# A nanobody against an Abi family protein

The target was an Abi family protein from Bacteroidota: MVTEDIKLILKNLIKSGILPKTMSTRKVVEYLNSKEYHRAKLYLPEFKELLGRRRIGADKNFEFDTLKVIEFEMELQGTISFPVN

The starting nanobody, numbered sequentially along its chain: QVQLVESGGGLVQAGGSLRLSCAASGRTSDLDITGWFRQAPGKEREIVGAINSFFDNTYYADSVRGRVTISRDYAQNTVYLQMNSLKPEDTAVYYCAAGNLRSLGSGPGGDPFIYWGQGTQVTVSS

Modelled complex:
Amino acid sequence: MVTEDIKLILKNLIKSGILPKTMSTRKVVEYLNSKEYHRAKLYLPEFKELLGRRRIGADKNFEFDTLKVIEFEMELQGTISFPVN
Amino acid sequence: QVQLVESGGGLVQAGGSLRLSCAASGRTSDLDITGWFRQAPGKEREIVGAINSFFDNTYYADSVRGRVTISRDYAQNTVYLQMNSLKPEDTAVYYCAAGNLRSLGSGPGGDPFIYWGQGTQVTVSS
Repeated sequence: MVTEDIKLILKNLIKSGILPKTMSTRKVVEYLNSKEYHRAKLYLPEFKELLGRRRIGADKNFEFDTLKVIEFEMELQGTISFPVN
Repeated sequence: QVQLVESGGGLVQAGGSLRLSCAASGRTSDLDITGWFRQAPGKEREIVGAINSFFDNTYYADSVRGRVTISRDYAQNTVYLQMNSLKPEDTAVYYCAAGNLRSLGSGPGGDPFIYWGQGTQVTVSS
């Protein structure tokens, strides 16, 4: 499938080290480059599973799964469609 | 539109060194990844390494690890591939390629490398 082919390509780019496994909140905001997806928005509960958000340490420091962030951006631009339940 | 021009290829003896250059022109402000690829006769094109300015990381393929370095000169809009300890097996046409990681879906199959140079021949004699 086109979507599964894209996921495989991204996984290979991450496995090789061309892309990092995770990105900071700041990098996610920069990557999405959208007024809608600012820092406070990305901390909402729906983005935990959607973007693979995890807390780093005791403070409000978070990291996000690079694969999920890139796939989300592709969906926003209409490049790929995620399966619906 | 972006144009990439490779230079620095040539004939070199085994054990020698070469530095390849990839000069970019045009709309380069959106470029955030540059890679070096090579293709030997009868083989598939393979990545040699890449420099990612968005995530500030550099990647090298296992076949060249420890023998190559990728660096960037922002003032010249140029990415370099320094190759040392060259072997006959490194003989290939070397290509630079560049892209924008925020446009991954715009290329075929999500490939970040959209713009390609014409290539430069590297020949390593024994």

Every structure and binding outcome here was predicted by computer rather than measured.

## The CDR2 and CDR3 loops

We begin with Phe54 to Asp in CDR2 and Gly105 to Ala in CDR3, a pair predicted to be detrimental. Phe54 had packed against target Lys27, Glu30 and Tyr31, with a backbone hydrogen bond to Lys27, while Gly105 only grazed the target. The variant had no reliable binding pose. Replacing an aromatic ring with a negative charge near Glu30 was the likelier cause.

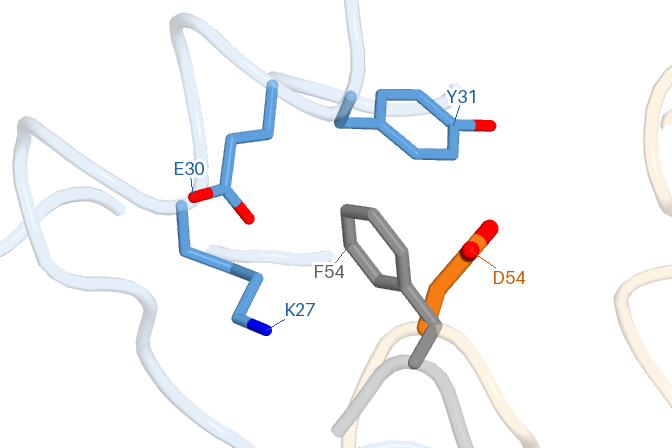
Phe54 to Asp beside target Lys27, Glu30 and Tyr31, with the old side chain gray, the new one orange and target residues blue. The close-ups each come from a single predicted structure, whose polar contacts are dashed; a bond that most other predictions lack is treated as absent in the text.

With Leu104 to Val and Gly110 to Asp, both in CDR3, the binder was expected to bind less tightly. Leu104 had rested on target Met74, and Gly110 had brushed Ile6 and Ile9. No convincing complex emerged, perhaps because valine had less reach or aspartate put a charge beside hydrophobic residues.

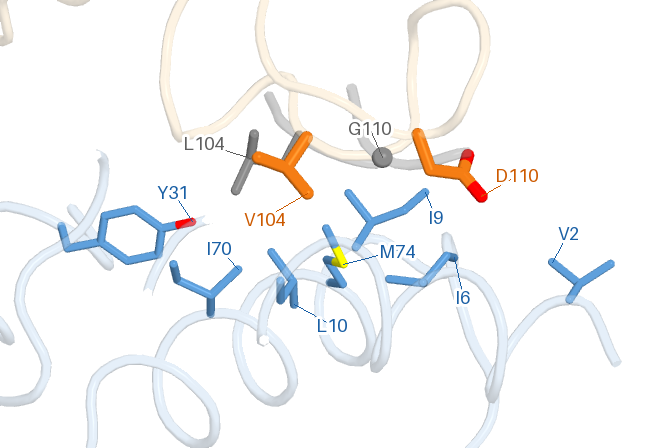
Leu104 to Val and Gly110 to Asp, laid onto the earlier pose near target Ile6, Ile9 and Met74.

Tyr59 to Arg in CDR2 with Arg102 to Ser in CDR3 gave a predicted loss of affinity. Tyr59 had covered target Ser16, Gly17 and Ile18, while Arg102 lay against Tyr31 and hydrogen-bonded to its backbone. Both contact points changed at once, so the lack of a dependable pose could be pinned on neither.

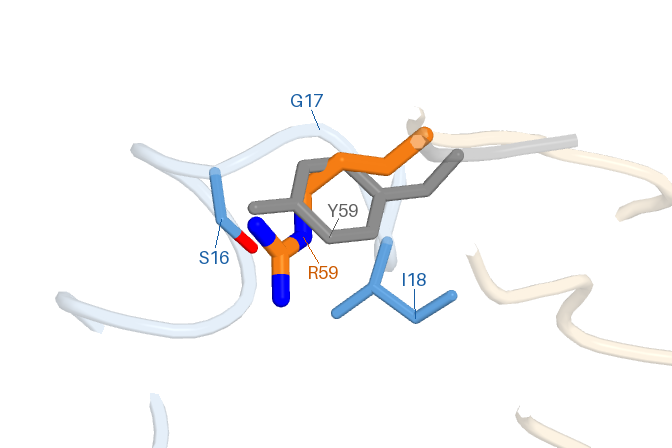
Tyr59 to Arg beside target Ser16, Gly17 and Ile18.

Once Asn57 to Tyr and Gly109 to Phe were introduced, the nanobody became a weaker binder in the model. Asn57, in CDR2, had hydrogen-bonded to the backbone of target Gly17 and Ile18, and Gly109, in CDR3, had skimmed Ile6 and Ile9. The variant could not be placed with confidence, and either new ring may have been too bulky.

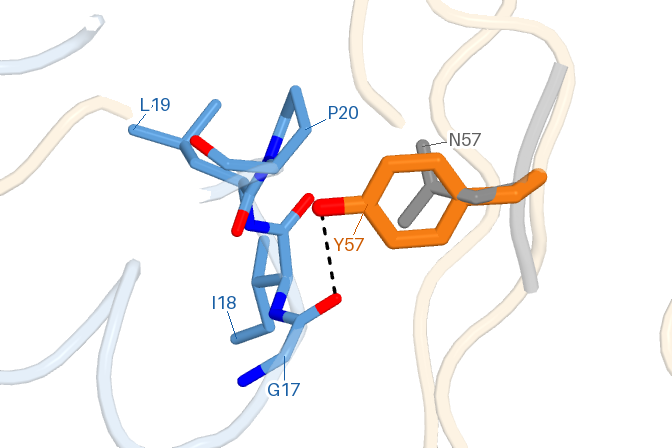
Asn57 to Tyr beside target Gly17, Ile18, Leu19 and Pro20.

The variant with Phe55 to Leu and Gly110 to Leu was computed to lower affinity. Phe55, in CDR2, had sat on target Leu19, Pro20 and Met23, and Gly110 at the edge of Ile6 and Ile9. Again the pose was uncertain. Leucine may have covered less than the ring did, or CDR3 may have needed its glycine.

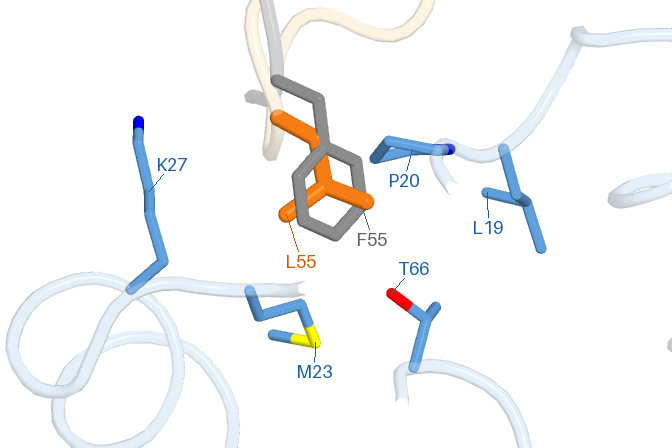
Phe55 to Leu beside target Leu19, Pro20, Met23 and Lys27.

## Around target Met74 and Ile18

Carrying Gly105 to Leu and Pro112 to Ile in CDR3, the modelled complex appeared far more stable than the baseline, which it replaced. Leu105 packed on target Met74, which glycine had hardly reached, and Ile112 kept proline's contact with Leu13.

The neighbors shifted too. Binder Leu104 moved from target Met74 to Ile6, Leu101 reached Ile70, and Arg102 gave up packing on Tyr31 and formed a salt bridge with Glu73. Binder Asn57 lost its hydrogen bond to Ile18. Together, the mutations seemed to have reseated CDR3 on the target's helices.

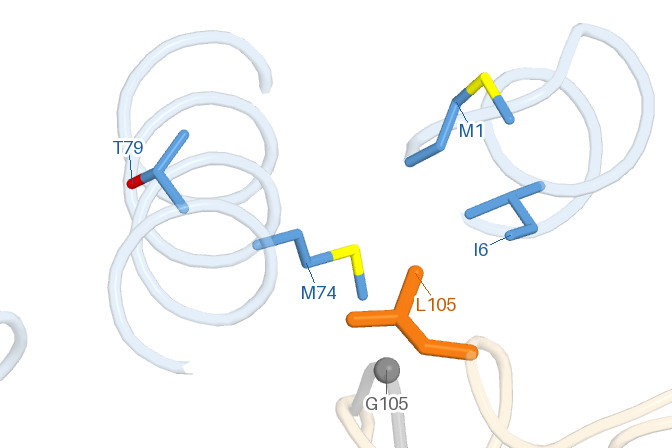
Gly105 to Leu beside target Met1, Ile6, Met74 and Thr79.

Ser53 to Leu in CDR2 with Ser103 to Gly in CDR3 was predicted to be beneficial, and became the baseline. Neither position touched the target consistently, before or after, so the contacts did not explain the gain.

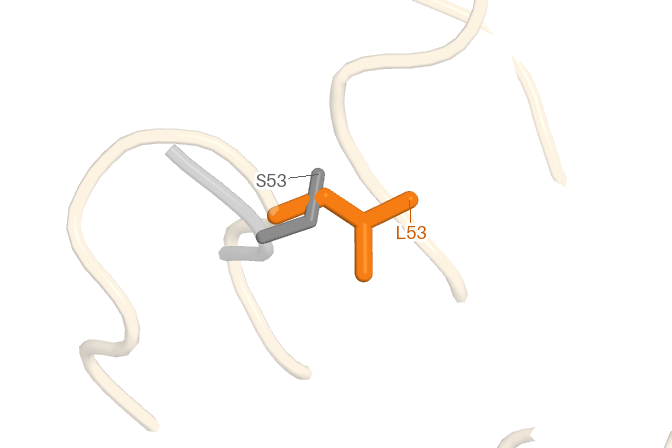
Ser53 to Leu, with no target residue close enough to draw.

With Asn57 to Leu and Ser106 to Arg, the binder was expected to bind more tightly, and both mutations were carried forward. Asn57 had hydrogen-bonded to the backbone of target Gly17 and touched Ile18. Leucine gave up that bond but spread across Ile18, Leu19 and Pro20, plausibly a better match for this hydrophobic loop. Binder Asn52 regained a hydrogen bond to the Ile18 backbone, and Leu101 reached target Leu10. Position 106, in CDR3, made no lasting contact either way.

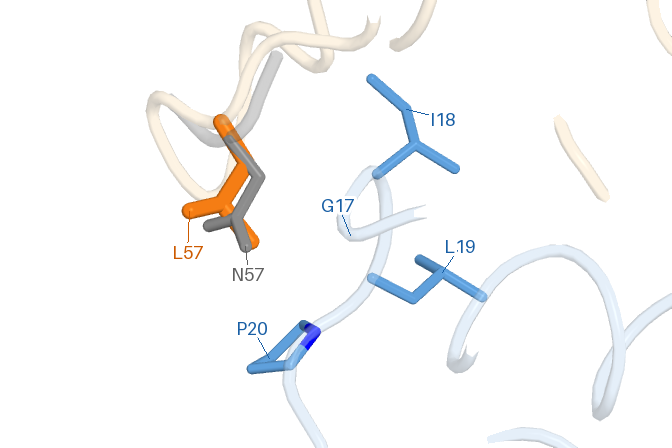
Asn57 to Leu beside target Gly17, Ile18, Leu19 and Pro20.

Leu57 to Thr with Leu105 to Ala led to a predicted drop in affinity. Threonine touched target Ile18 and hydrogen-bonded to its backbone, but no longer covered Leu19 or Pro20. Ala105 still met Met74, now joined by binder Leu104. The new hydrogen bond apparently could not make up for the smaller hydrophobic surface.

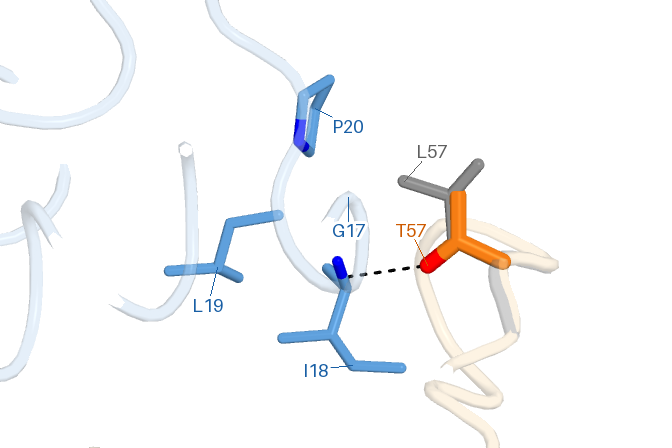
Leu57 to Thr beside target Gly17, Ile18, Leu19 and Pro20.

## The flanks of the loops

Once Ile51 to Leu and Ile112 to Thr were introduced, predicted binding weakened. Position 51, in CDR2, only grazed target Ile18 with either residue. Ile112, by now just brushing Leu13, lost that touch as threonine. Binder Leu105 picked up target Leu10, but Leu101 lost Leu10 and Ile70, and Arg102 lost Gln77, suggesting that CDR3 had been unsettled.

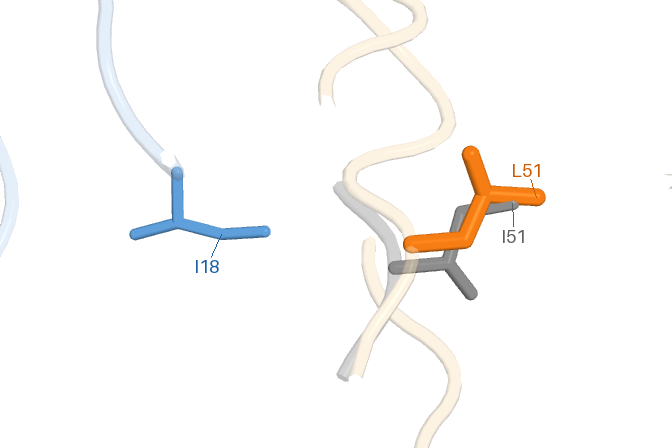
Ile51 to Leu beside target Ile18.

The variant with Asp30 to Ser in CDR1 and Gly107 to Ser in CDR3 was computed to preserve affinity, and the baseline stayed. Neither position held a contact with the target in either form, which fitted the lack of effect.

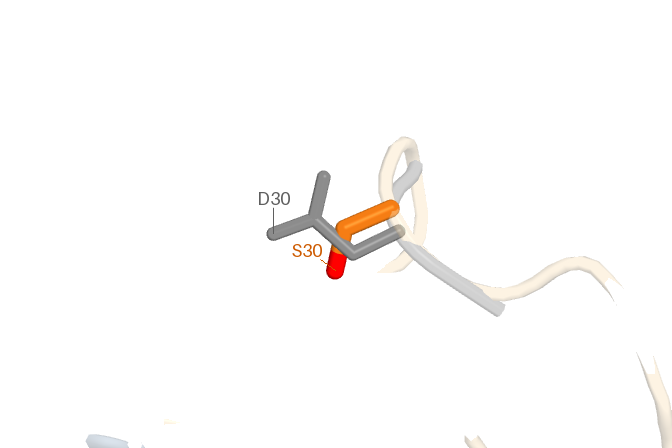
Asp30 to Ser, with no target residue close enough to draw.

Carrying Ala50 to Gly and Phe55 to Leu in CDR2, the modelled complex appeared far less stable than the baseline and had no trustworthy pose. Ala50 had merely brushed target Ile18, whereas Phe55 had spanned Leu19, Pro20, Met23, Lys27 and Tyr31. Both variants containing Leu55 had now fared badly, pointing to a need for the ring, though neither isolated that mutation.

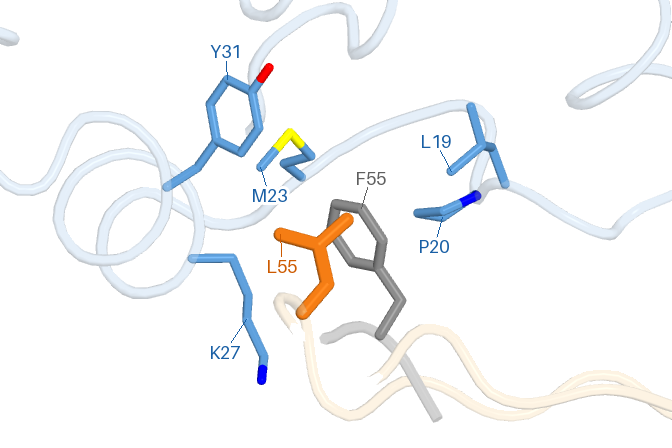
Phe55 to Leu beside target Leu19, Pro20, Met23, Lys27 and Tyr31.

Gly107 to Ser with Asp111 to Ser was predicted to be inconsequential, and was not kept. Both CDR3 positions remained without steady target contacts. Binder Ile112 settled against target Leu13, to no evident benefit.

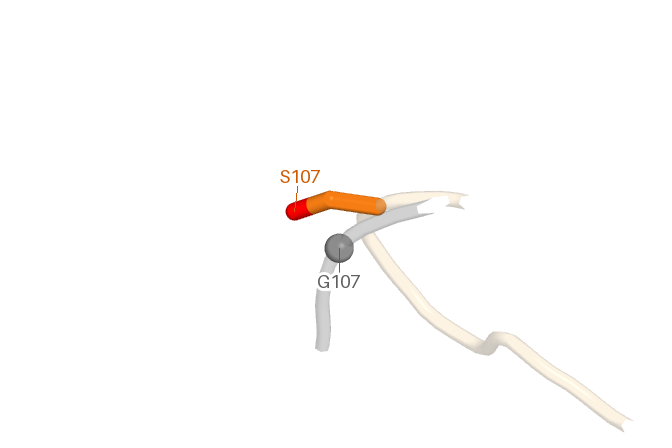
Gly107 to Ser, with no target residue close enough to draw.

## The central contacts

With Leu57 to Ser and Leu105 to Gly, the binder was expected to bind far less tightly. Like threonine, serine touched target Ile18 and bonded to its backbone, but left Leu19 and Pro20. Gly105 let go of Met74 and only skimmed Ile6. Binder Asn52 lost its hydrogen bond and Leu101 lost target Leu10, although Leu104 took up Met74 and Arg106 bonded to the Gln77 backbone. The loss exceeded that with threonine and alanine, consistent with even less hydrophobic coverage.

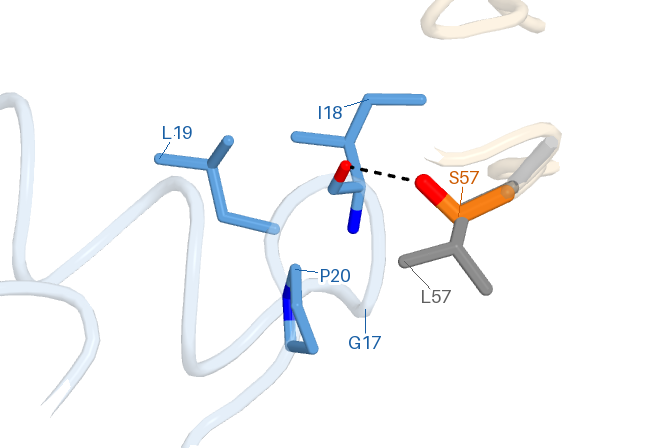
Leu57 to Ser beside target Gly17, Ile18, Leu19 and Pro20.

Leu101 to His with Arg102 to Asp gave a large predicted loss of affinity. Leu101 had nestled among target Leu10, Leu19 and Ile70, while Arg102 paired with Glu73 and lay on Gln77. No reliable pose remained. Histidine probably suited that nonpolar site poorly, and aspartate would be expected to repel Glu73.

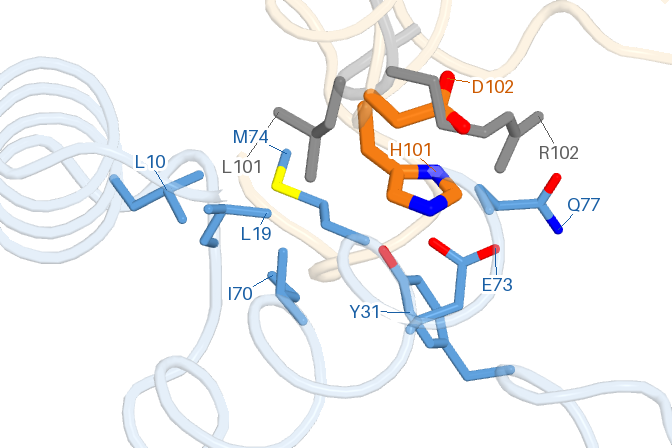
Leu101 to His and Arg102 to Asp, laid onto the earlier pose near target Leu10, Leu19, Ile70, Glu73 and Gln77.

Once Phe54 to Gly and Leu57 to Phe were introduced, the nanobody became a much weaker binder in the model, with no settled pose. Glycine removed the ring that had met target Lys27, Glu30 and Tyr31. Phenylalanine at 57, like tyrosine earlier, may have been too large to sit where leucine had covered Ile18, Leu19 and Pro20.

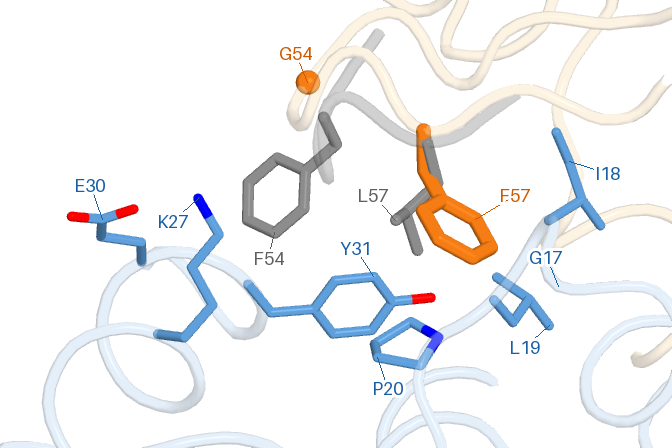
Phe54 to Gly and Leu57 to Phe, laid onto the earlier pose near target Ile18, Leu19, Pro20, Lys27, Glu30 and Tyr31.

## What this target wants

The best design carried Ser53 to Leu, Asn57 to Leu, Ser103 to Gly, Gly105 to Leu, Ser106 to Arg and Pro112 to Ile. It had a confidently modelled interface and was predicted to bind far better than the start.

Its sequence was: QVQLVESGGGLVQAGGSLRLSCAASGRTSDLDITGWFRQAPGKEREIVGAINLFFDLTYYADSVRGRVTISRDYAQNTVYLQMNSLKPEDTAVYYCAAGNLRGLLRGPGGDIFIYWGQGTQVTVSS

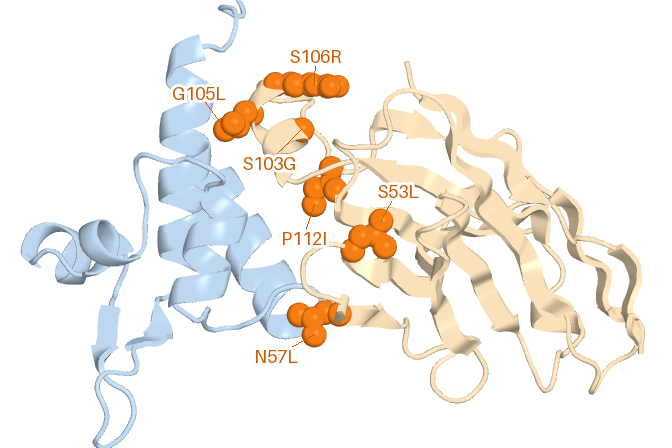
The final complex, with the target pale blue, the binder pale orange and side chains that differ from the start as orange spheres.

Since mutations came in pairs, single-position preferences remained inferences. In CDR2, the predictions favored phenylalanines at 54 and 55 against the target surface from Leu19 to Tyr31, and a medium-sized hydrophobic leucine at 57 over Ile18, Leu19 and Pro20. Alongside them, binder Asn52 bonded to the Ile18 backbone and Tyr59 covered Ser16 and Ile18.

In CDR3, they favored leucines at 101, 104 and 105, facing target Leu10, Leu19 and Ile70, then Ile6 and Ile9, then Met74, respectively. They also favored a positive arginine at 102 opposite Glu73, and isoleucine at 112 near Leu13.

Binder positions 30, 107 and 111 tolerated serine. The predictions argued against losing either phenylalanine, putting aromatic or small polar residues at 57, shrinking Leu105, replacing the glycines at 109 and 110, or bringing negative charge toward target Glu30 or Glu73.